Client: My target is a bacterial plasmid stabilization protein. The site mixes aromatic and aliphatic side chains with charges of both signs, so a binder has to cover greasy surface without stranding polar groups away from water.

The target is: MKIVFKDTFVSRLENQIDFIAQNNPINARKFKNELFNLIKEIPFYPRKHRKSIWYDNEDIRDLIFKGYTIVYRINKTTIEIFGFVKYQQSPD

The starting nanobody is: EVQLVESGGGLVQPGGSLTLSCAASGFTISLASAAWYRQAPGKKRELVAGITRSGTTQYMDSVKGRFTISRDNAKNSVYLQMNSLRAEDTAVYYCAAVRGIDAPDPYWGQGTLVTVSS

The two are predicted to dock like this:
């Protein structure tokens, strides 16, 4: 399966990476690398992560990473990463 | 301008009931999914109840059978009926909505305080 990144994910992730990098560029790179390592595993185990509560679709899943939720859809030939969202206000 | 405005919080005795309301403006609630979250002092915000666009509901285990989420599309509003209230239900309750795949960011209300005290 091919991974497709939607603008609704990319723009939010870039904002968060830039925010972290203002004070700690090393942590920003680490955050990005750790997240993309998890994303690369999705095509091998597409249904590993829990079903999203917001959508009427068993093919939409929530990957939890450091207080963020990465929301993706499982299609026939693609994994669409479309959400980078925070459902909790406080870190941890 | 998308807004969610909660109301209906207050002080109530254990075993009592409250109805929380969440009025949506700037979008149509029937085309979105909605949820109630709560946050007690010093605790993380947690999901209490959710309702999808199709009307499918879910509840956290501790409120199941006591709380009911509902939606009134004519009033563009979401409700949380809270019965058999307990001290541990004391929290600020927040309404949230997600408009869809093309707009996955949640919108949050300001919160309404529920205090359950003996």
């Amino acid at each position: 399966m091919k991974i497709v990144f939607k603008d609704t994910f990319v723009s939010r992730l870039e904002n968060q990476i830039d925010f972290i990098a203002q004070n700690n560029p090393i942590n920003a790179r680490k955050f990005k690398n750790e997240l993309f390592n998890l994303i690369k595993e999705i095509p091998f185990y597409p249904r590993k992560h829990r079903k999203s509560i917001w959508y009427d679709n068993e093919d939409i899943r929530d990957l939890i990473f450091k207080g963020y939720t990465i929301v993706y859809r499982i299609n026939k030939t693609t994994i669409e990463i479309f959400g980078f969202v925070k459902y909790q206000q406080s870190p941890d | 301008e998308v807004q969610l405005v909660e109301s209906g919080g207050g002080l109530v005795q254990p075993g009592g009931s409250l109805t929380l309301s969440c009025a949506a403006s700037g979008f149509t609630i029937s085309l979105a999914s909605a949820a109630w979250y709560r946050q007690a002092p010093g605790k993380k915000r947690e999901l209490v109840a959710g309702i999808t666009r199709s009307g499918t509901t879910q509840y956290m285990d501790s409120v199941k059978g006591r709380f009911t989420i509902s939606r009134d599309n004519a009033k563009n509003s979401v409700y949380l009926q809270m019965n058999s209230l307990r001290a541990e239900d004391t929290a600020v309750y927040y309404c949230a909505a997600v408009r869809g795949i093309d707009a996955p960011d949640p919108y949050w209300g300001q919160g309404t305080l529920v205090t359950v005290s003996s």

Consultant: None of these binders has been made or assayed, so every structure and binding effect is a prediction. Numbering runs sequentially along each chain, with no antibody scheme. Each trial modifies the running best, initially your starting nanobody.

Client: What happens to binding when the binder carries V98L?

Consultant: Predicted binding deteriorates sharply. V98 in CDR3 rests against target W54, and with leucine no reliable binding arrangement emerges. Leucine is also hydrophobic, but it reaches farther and branches differently, so shape may be the problem.

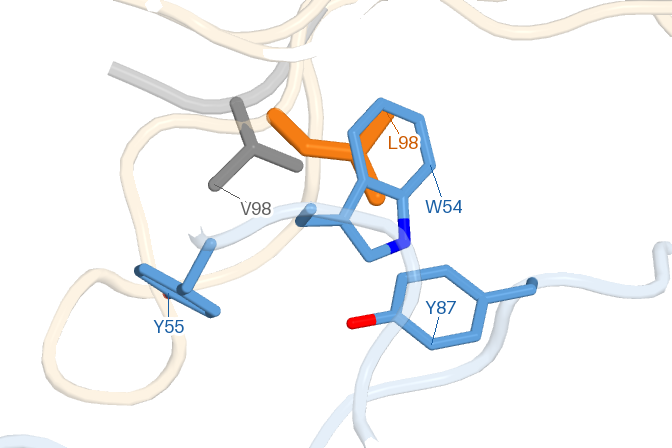
V98L on the earlier pose near target W54, Y55 and Y87, with the old side chain gray, the new one orange and target residues blue. These views use one predicted model apiece and draw its polar contacts as dashes; the description keeps to bonds found in a majority of the models.

Client: Does R53G with D102L give better affinity than the running best has?

Consultant: No, much poorer predicted affinity. R53 in CDR2 only grazes target D56, as D102 in CDR3 does target T8, yet the double mutant has no dependable placement. Such faint contacts don't explain the loss, and this trial cannot separate the mutations.

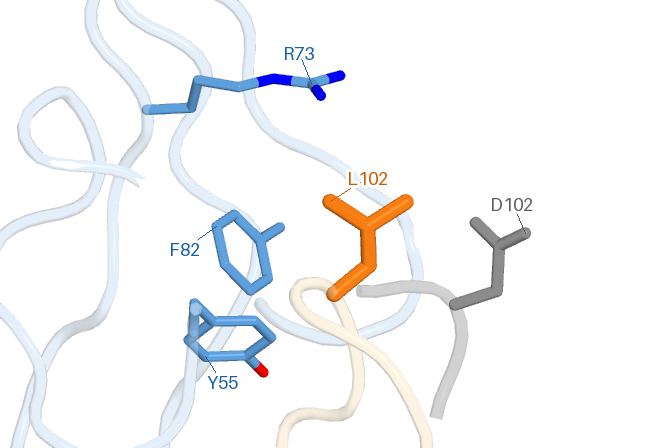
D102L overlaid on the earlier pose, with target Y55, R73 and F82.

Client: Is the A34D version a better binder than the running best?

Consultant: No, it's predicted to be poorer. A34 in CDR1 hardly reaches target W54, and the aspartate version's docking is uncertain. This position usually faces into a nanobody's core, where a charge could disturb the fold.

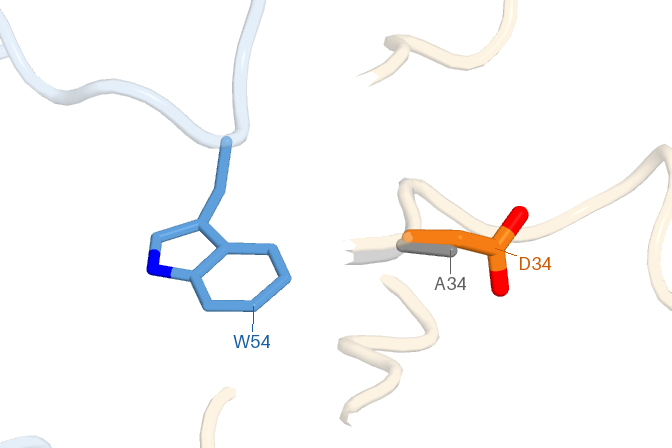
A34D beside target W54.

Client: Is P106D bad news for binding?

Consultant: Yes, very bad news in the prediction. P106 in CDR3 lies against target V85 and Y87, and aspartate leaves no convincing complex. It probably both loosens the loop and brings a charge to a nonpolar patch.

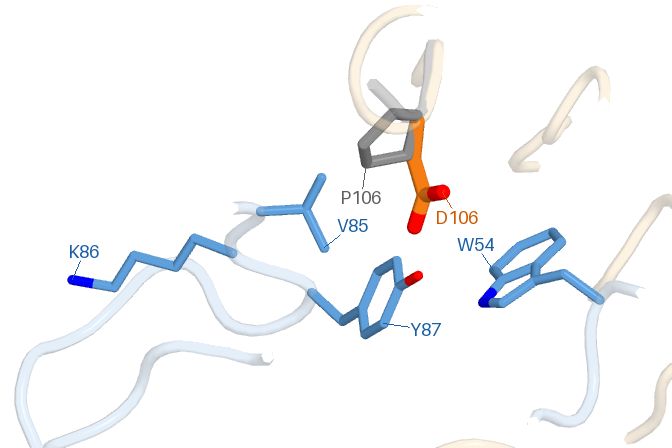
P106D on the earlier pose, with target W54, V85, K86 and Y87.

Client: How does binding respond to V98I with P104S?

Consultant: It's expected to deteriorate greatly. In CDR3, V98 meets target W54, while P104 covers target T8, F82 and G83. The variant cannot be placed reliably. Added bulk at 98, loss of the rigid nonpolar ring at 104, or both could be responsible.

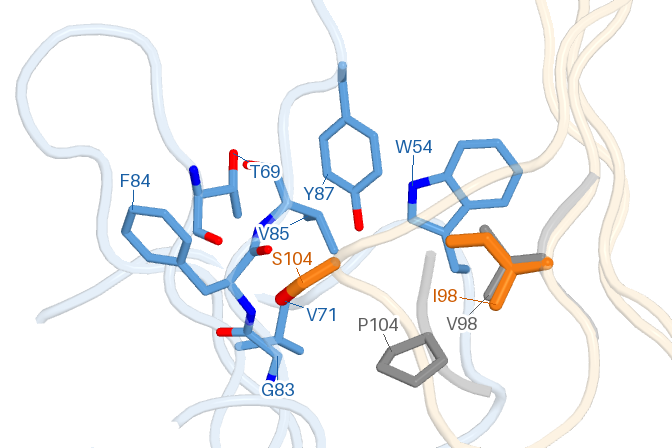
V98I and P104S on the earlier pose, with target residues including W54, V71, G83 and V85.

Client: Does S54A with T56H improve affinity?

Consultant: No, predicted affinity is about equal. In CDR2, alanine trades serine's side-chain hydrogen bond to target D56 for packing and keeps the backbone bond. Histidine at binder position 56 only brushes D56, as threonine does. The serine hydroxyl therefore looks dispensable in this pairing. The starting design remains the running best.

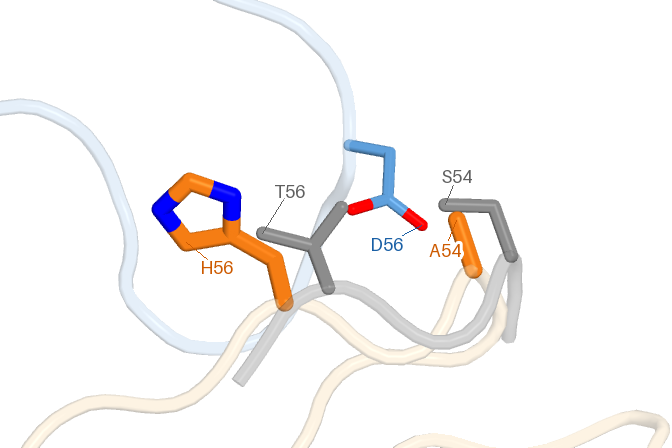
S54A and T56H beside target D56.

Client: Is the S33H version the better binder?

Consultant: No, it's modelled as far poorer. S33 in CDR1 nestles against target W54 and hydrogen-bonds to its backbone. With histidine there is no trustworthy pose, plausibly because a ring cannot fit where the small hydroxyl does.

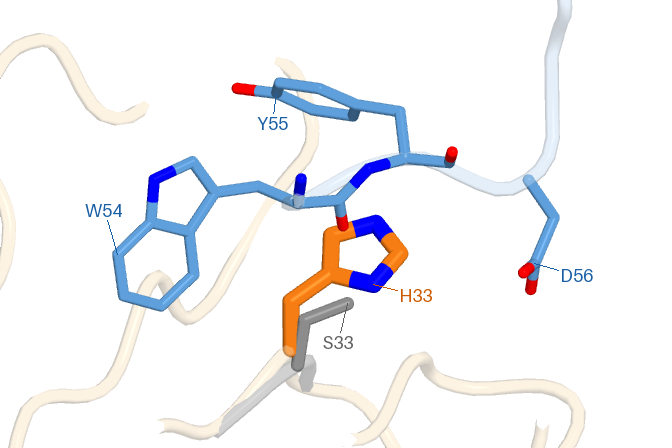
S33H on the earlier pose, with target W54, Y55 and D56.

Client: Is S54R with G100Q bad news?

Consultant: No, it's good news for predicted binding. Binder R54 keeps the backbone hydrogen bond to target D56 and replaces serine's side-chain bond with packing and a salt bridge. In CDR3, Q100 leans on target Y55, which glycine scarcely reaches.

The pose also shifts. Framework R45 leaves target Q89 to contact Y87 and bond to its backbone. Binder Q58 exchanges packing against target I53 for a hydrogen bond to the K51 backbone, and binder I101 loses its packing against target Y55. Neither mutation can take sole credit, and both enter the running best.

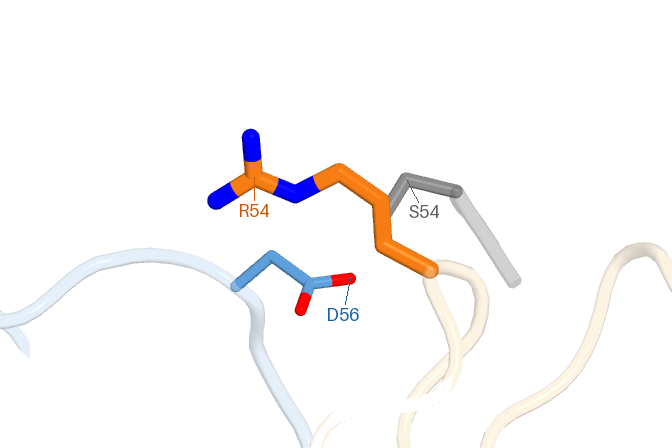
S54R beside target D56.

Client: What happens to binding with Q58V?

Consultant: Computed binding falls steeply. Q58 in CDR2 now hydrogen-bonds to the backbone of target K51, and the valine variant has no well-defined placement. Valine's short, nonpolar side chain cannot supply such a bond, which may explain the drop.

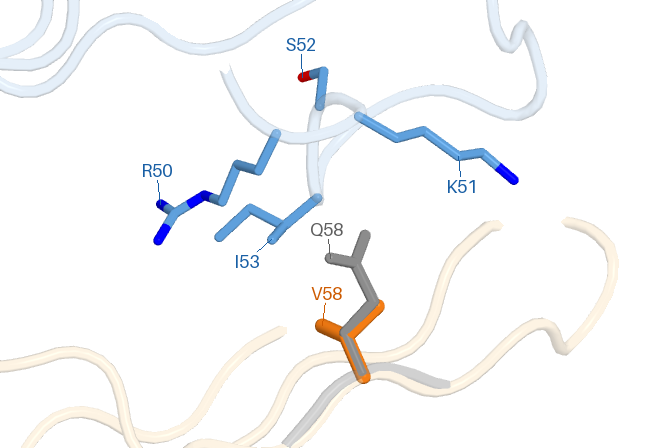
Q58V on the earlier pose, with target R50, K51, S52 and I53.

Client: Does Q100R give better affinity than the running best?

Consultant: No, poorer predicted affinity. Glutamine's packing against target Y55 disappears, and the arginine sits near target R12, where the positive charges probably repel. Binder A103 also loses contact with target T8. Q100 stays.

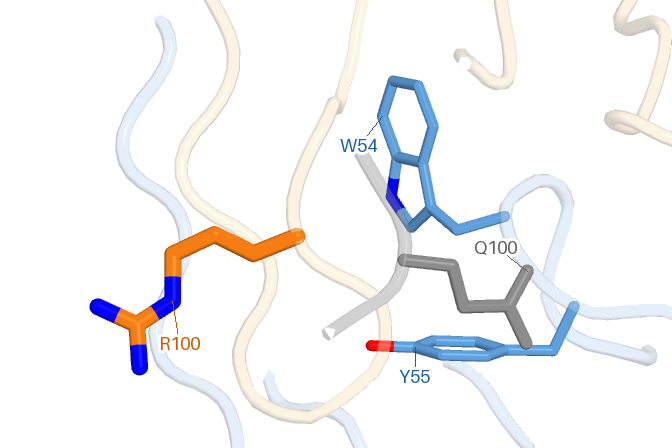
Q100R with target W54 and Y55.

Client: Is the D102Y version a better binder?

Consultant: No, it's predicted to be much poorer. Binder D102 now hydrogen-bonds through its backbone to target Y55, and the tyrosine version has no credible docking. Tyrosine has the same backbone atoms, so the effect may be indirect, through the shape of CDR3.

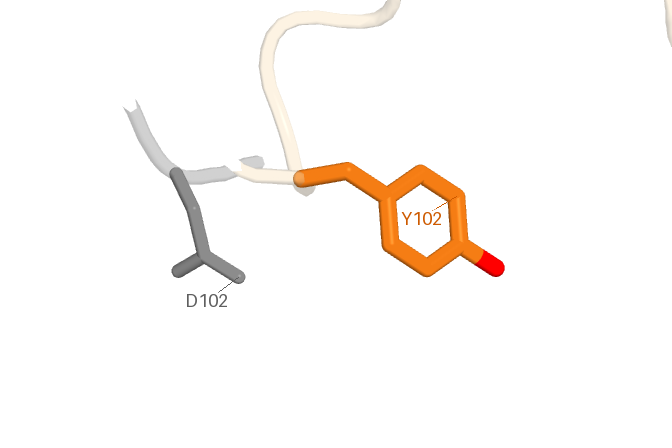
D102Y on the earlier pose, with no target residue close enough to draw.

Client: Is S33F with P106L bad news for the binder?

Consultant: Yes, the predicted loss is large. Binder S33 bonds to the backbone of target W54, while binder P106 presses against W54 and V85. The variant yields no reliable complex. Either larger side chain could crowd the tryptophan, but their effects aren't separable.

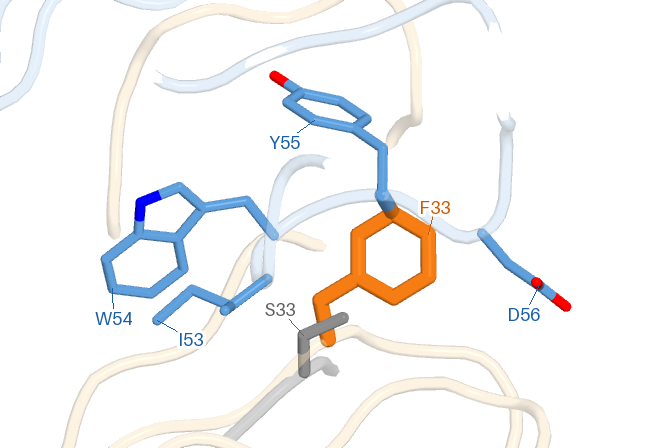
S33F with target I53, W54, Y55 and D56.

Client: What does A35Y with Q100D do to binding?

Consultant: Binding is expected to deteriorate badly. A35 in CDR1 touches target W54 and binder Q100 touches target Y55, but after the mutations the pose is uncertain. Tyrosine may take the space W54 needs, though the new charge at 100 could also contribute.

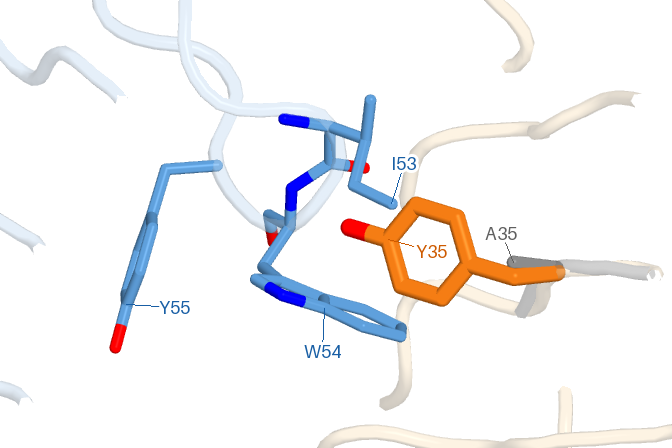
A35Y on the earlier pose, with target I53, W54 and Y55.

Client: Does D102W raise affinity?

Consultant: No, computed affinity is far poorer. In place of a complex with binder D102's backbone bonded to target Y55, there is no dependable arrangement. As with tyrosine, a large aromatic may be a poor substitute for a small charged residue in this loop.

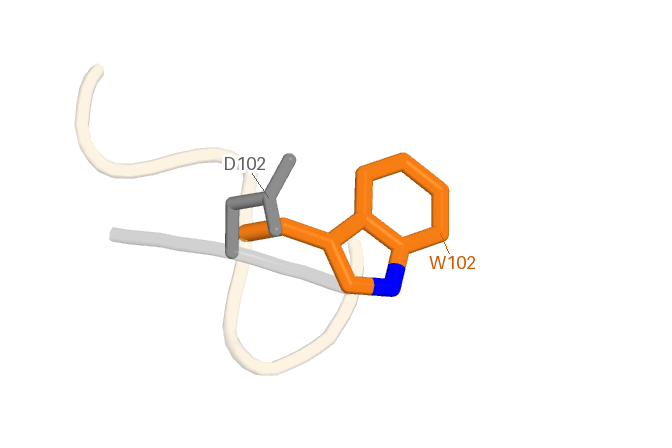
D102W on the earlier pose, with no target residue near enough to show.

Client: Does the A103Y version bind better than the running best?

Consultant: No, it's modelled as a far poorer binder. A103 in CDR3 tucks against target T8 and F82, and with tyrosine the binder cannot be placed with confidence. A space that suits a methyl group is probably too tight for a phenol ring.

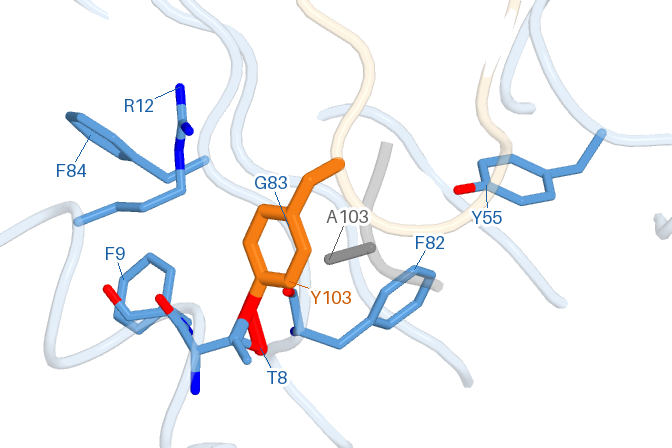
A103Y with target residues including T8, R12, Y55 and F82.

Client: Is R54K bad news for binding?

Consultant: No, the prediction is good news. Lysine keeps the backbone hydrogen bond and packing with target D56, although the salt bridge goes. Binder I101 gains a backbone hydrogen bond to target Y55, while binder R45 loses its bond to the target's Y87 backbone. These exchanges don't clearly explain the gain, but they suggest the salt bridge is unnecessary. K54 joins the running best.

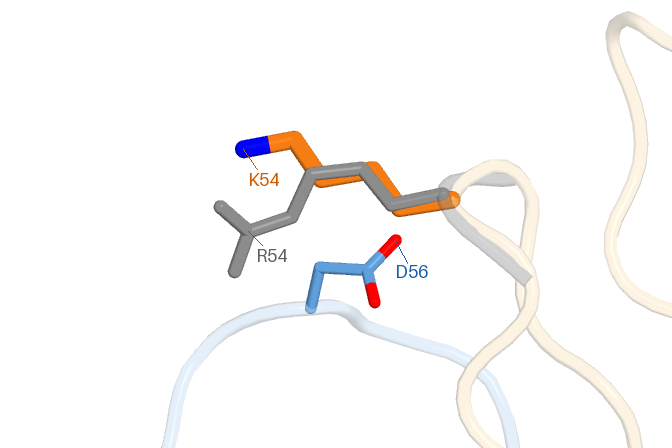
R54K beside target D56.

Client: What happens when the binder carries T56R?

Consultant: Predicted binding improves. In the running best, this CDR2 threonine hydrogen-bonds to target D56, whereas arginine only skims target D56 and E58. Both are acidic, so longer-range attraction may outweigh the lost bond, even without a salt bridge. R56 is carried forward.

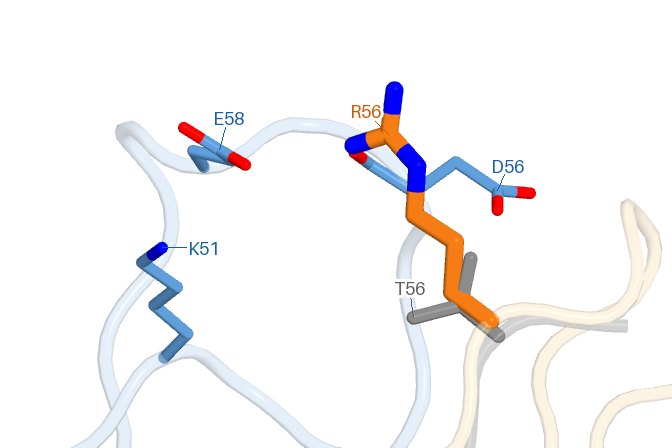
T56R with target K51, D56 and E58.

Client: Does A96F give better affinity?

Consultant: No, much poorer predicted affinity. At the base of CDR3, alanine hardly meets target W54, while phenylalanine packs against W54 and V85. Elsewhere, binder Q58 gains contact with target I53, binder P104 with target G83, and binder Q100 bonds to the W54 backbone.

However, binder A35 loses its packing against W54, and target Y55 loses both packing from binder T52 and the backbone bond from binder I101. The ring seems to make its new contacts by disturbing a better fit.

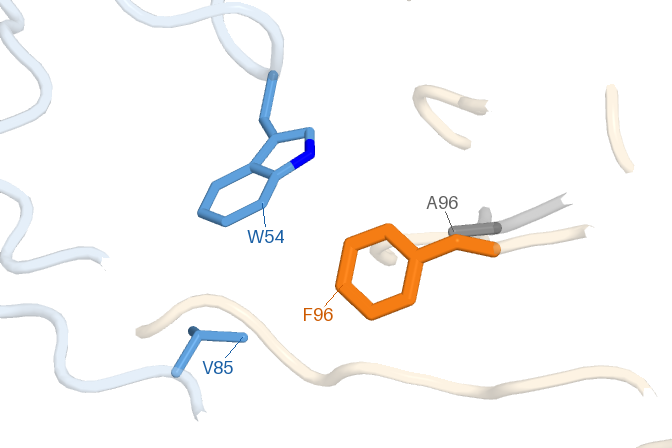
A96F with target W54 and V85.

Client: Is the version with D102L alone better than the running best?

Consultant: No, it's predicted to be far poorer. In this background, aspartate and leucine alike make only glancing contact with target Y55 and F82, so contacts don't explain it. Together with the tyrosine and tryptophan results, this suggests that aspartate supports the loop's shape or suits its exposure to water.

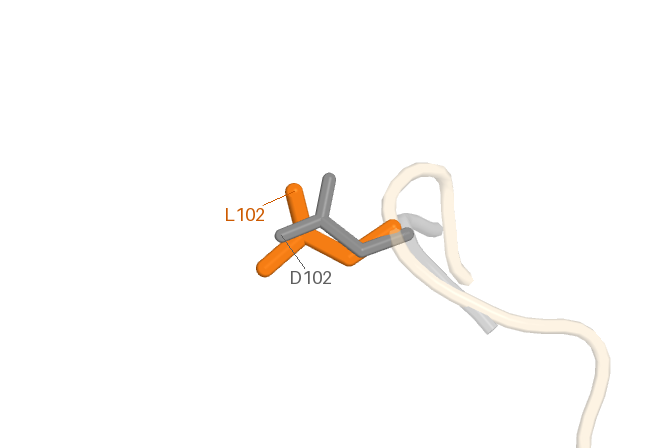
D102L, with no target residue close enough to draw.

Client: Which design is best overall?

Consultant: The one carrying S54K, T56R and G100Q relative to the start. It is predicted to bind far better than the starting nanobody, and its interface is modelled with confidence.

Its sequence is: EVQLVESGGGLVQPGGSLTLSCAASGFTISLASAAWYRQAPGKKRELVAGITRKGRTQYMDSVKGRFTISRDNAKNSVYLQMNSLRAEDTAVYYCAAVRQIDAPDPYWGQGTLVTVSS

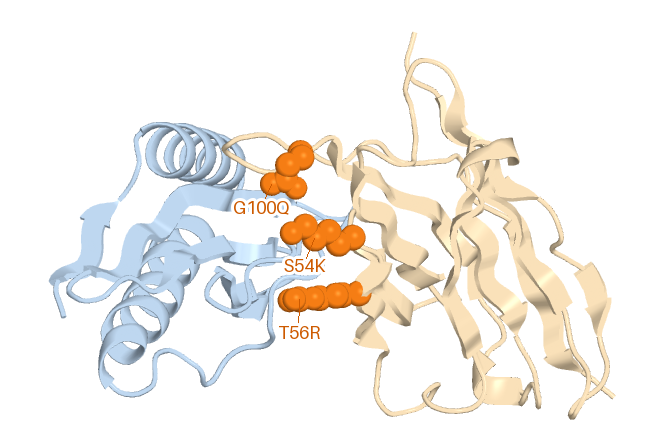
The whole final complex, with the target pale blue, the binder pale orange and the side chains changed by S54K, T56R and G100Q as orange spheres.

Client: What does this target want from a binder?

Consultant: The predictions favor a close fit around target W54, built from small binder residues at S33 and A35, an aromatic at Y37, valine at 98 and prolines at 104 and 106. The prolines also cover neighboring nonpolar surface, including target V85, while the small A103 fits against target T8. In the framework, Y37 and L47 meet target I53, and Y37 and W108 meet target Y87.

Around that center, they favor hydrogen bonds from binder S33 and Q58 to the target backbone, from binder T52 and the K54 backbone to target D56, and from the CDR3 backbone to target Y55 and R12. Lysine at binder position 54 and arginine at 56 suit the target's acidic D56 and E58 edge. At binder position 100, neutral glutamine fares better than arginine, which approaches target R12.

They disfavor extra bulk around W54 or at binder position 103, aspartate at 34 or 106, valine in place of Q58, and large hydrophobic replacements for D102, even though that residue makes little contact with the target.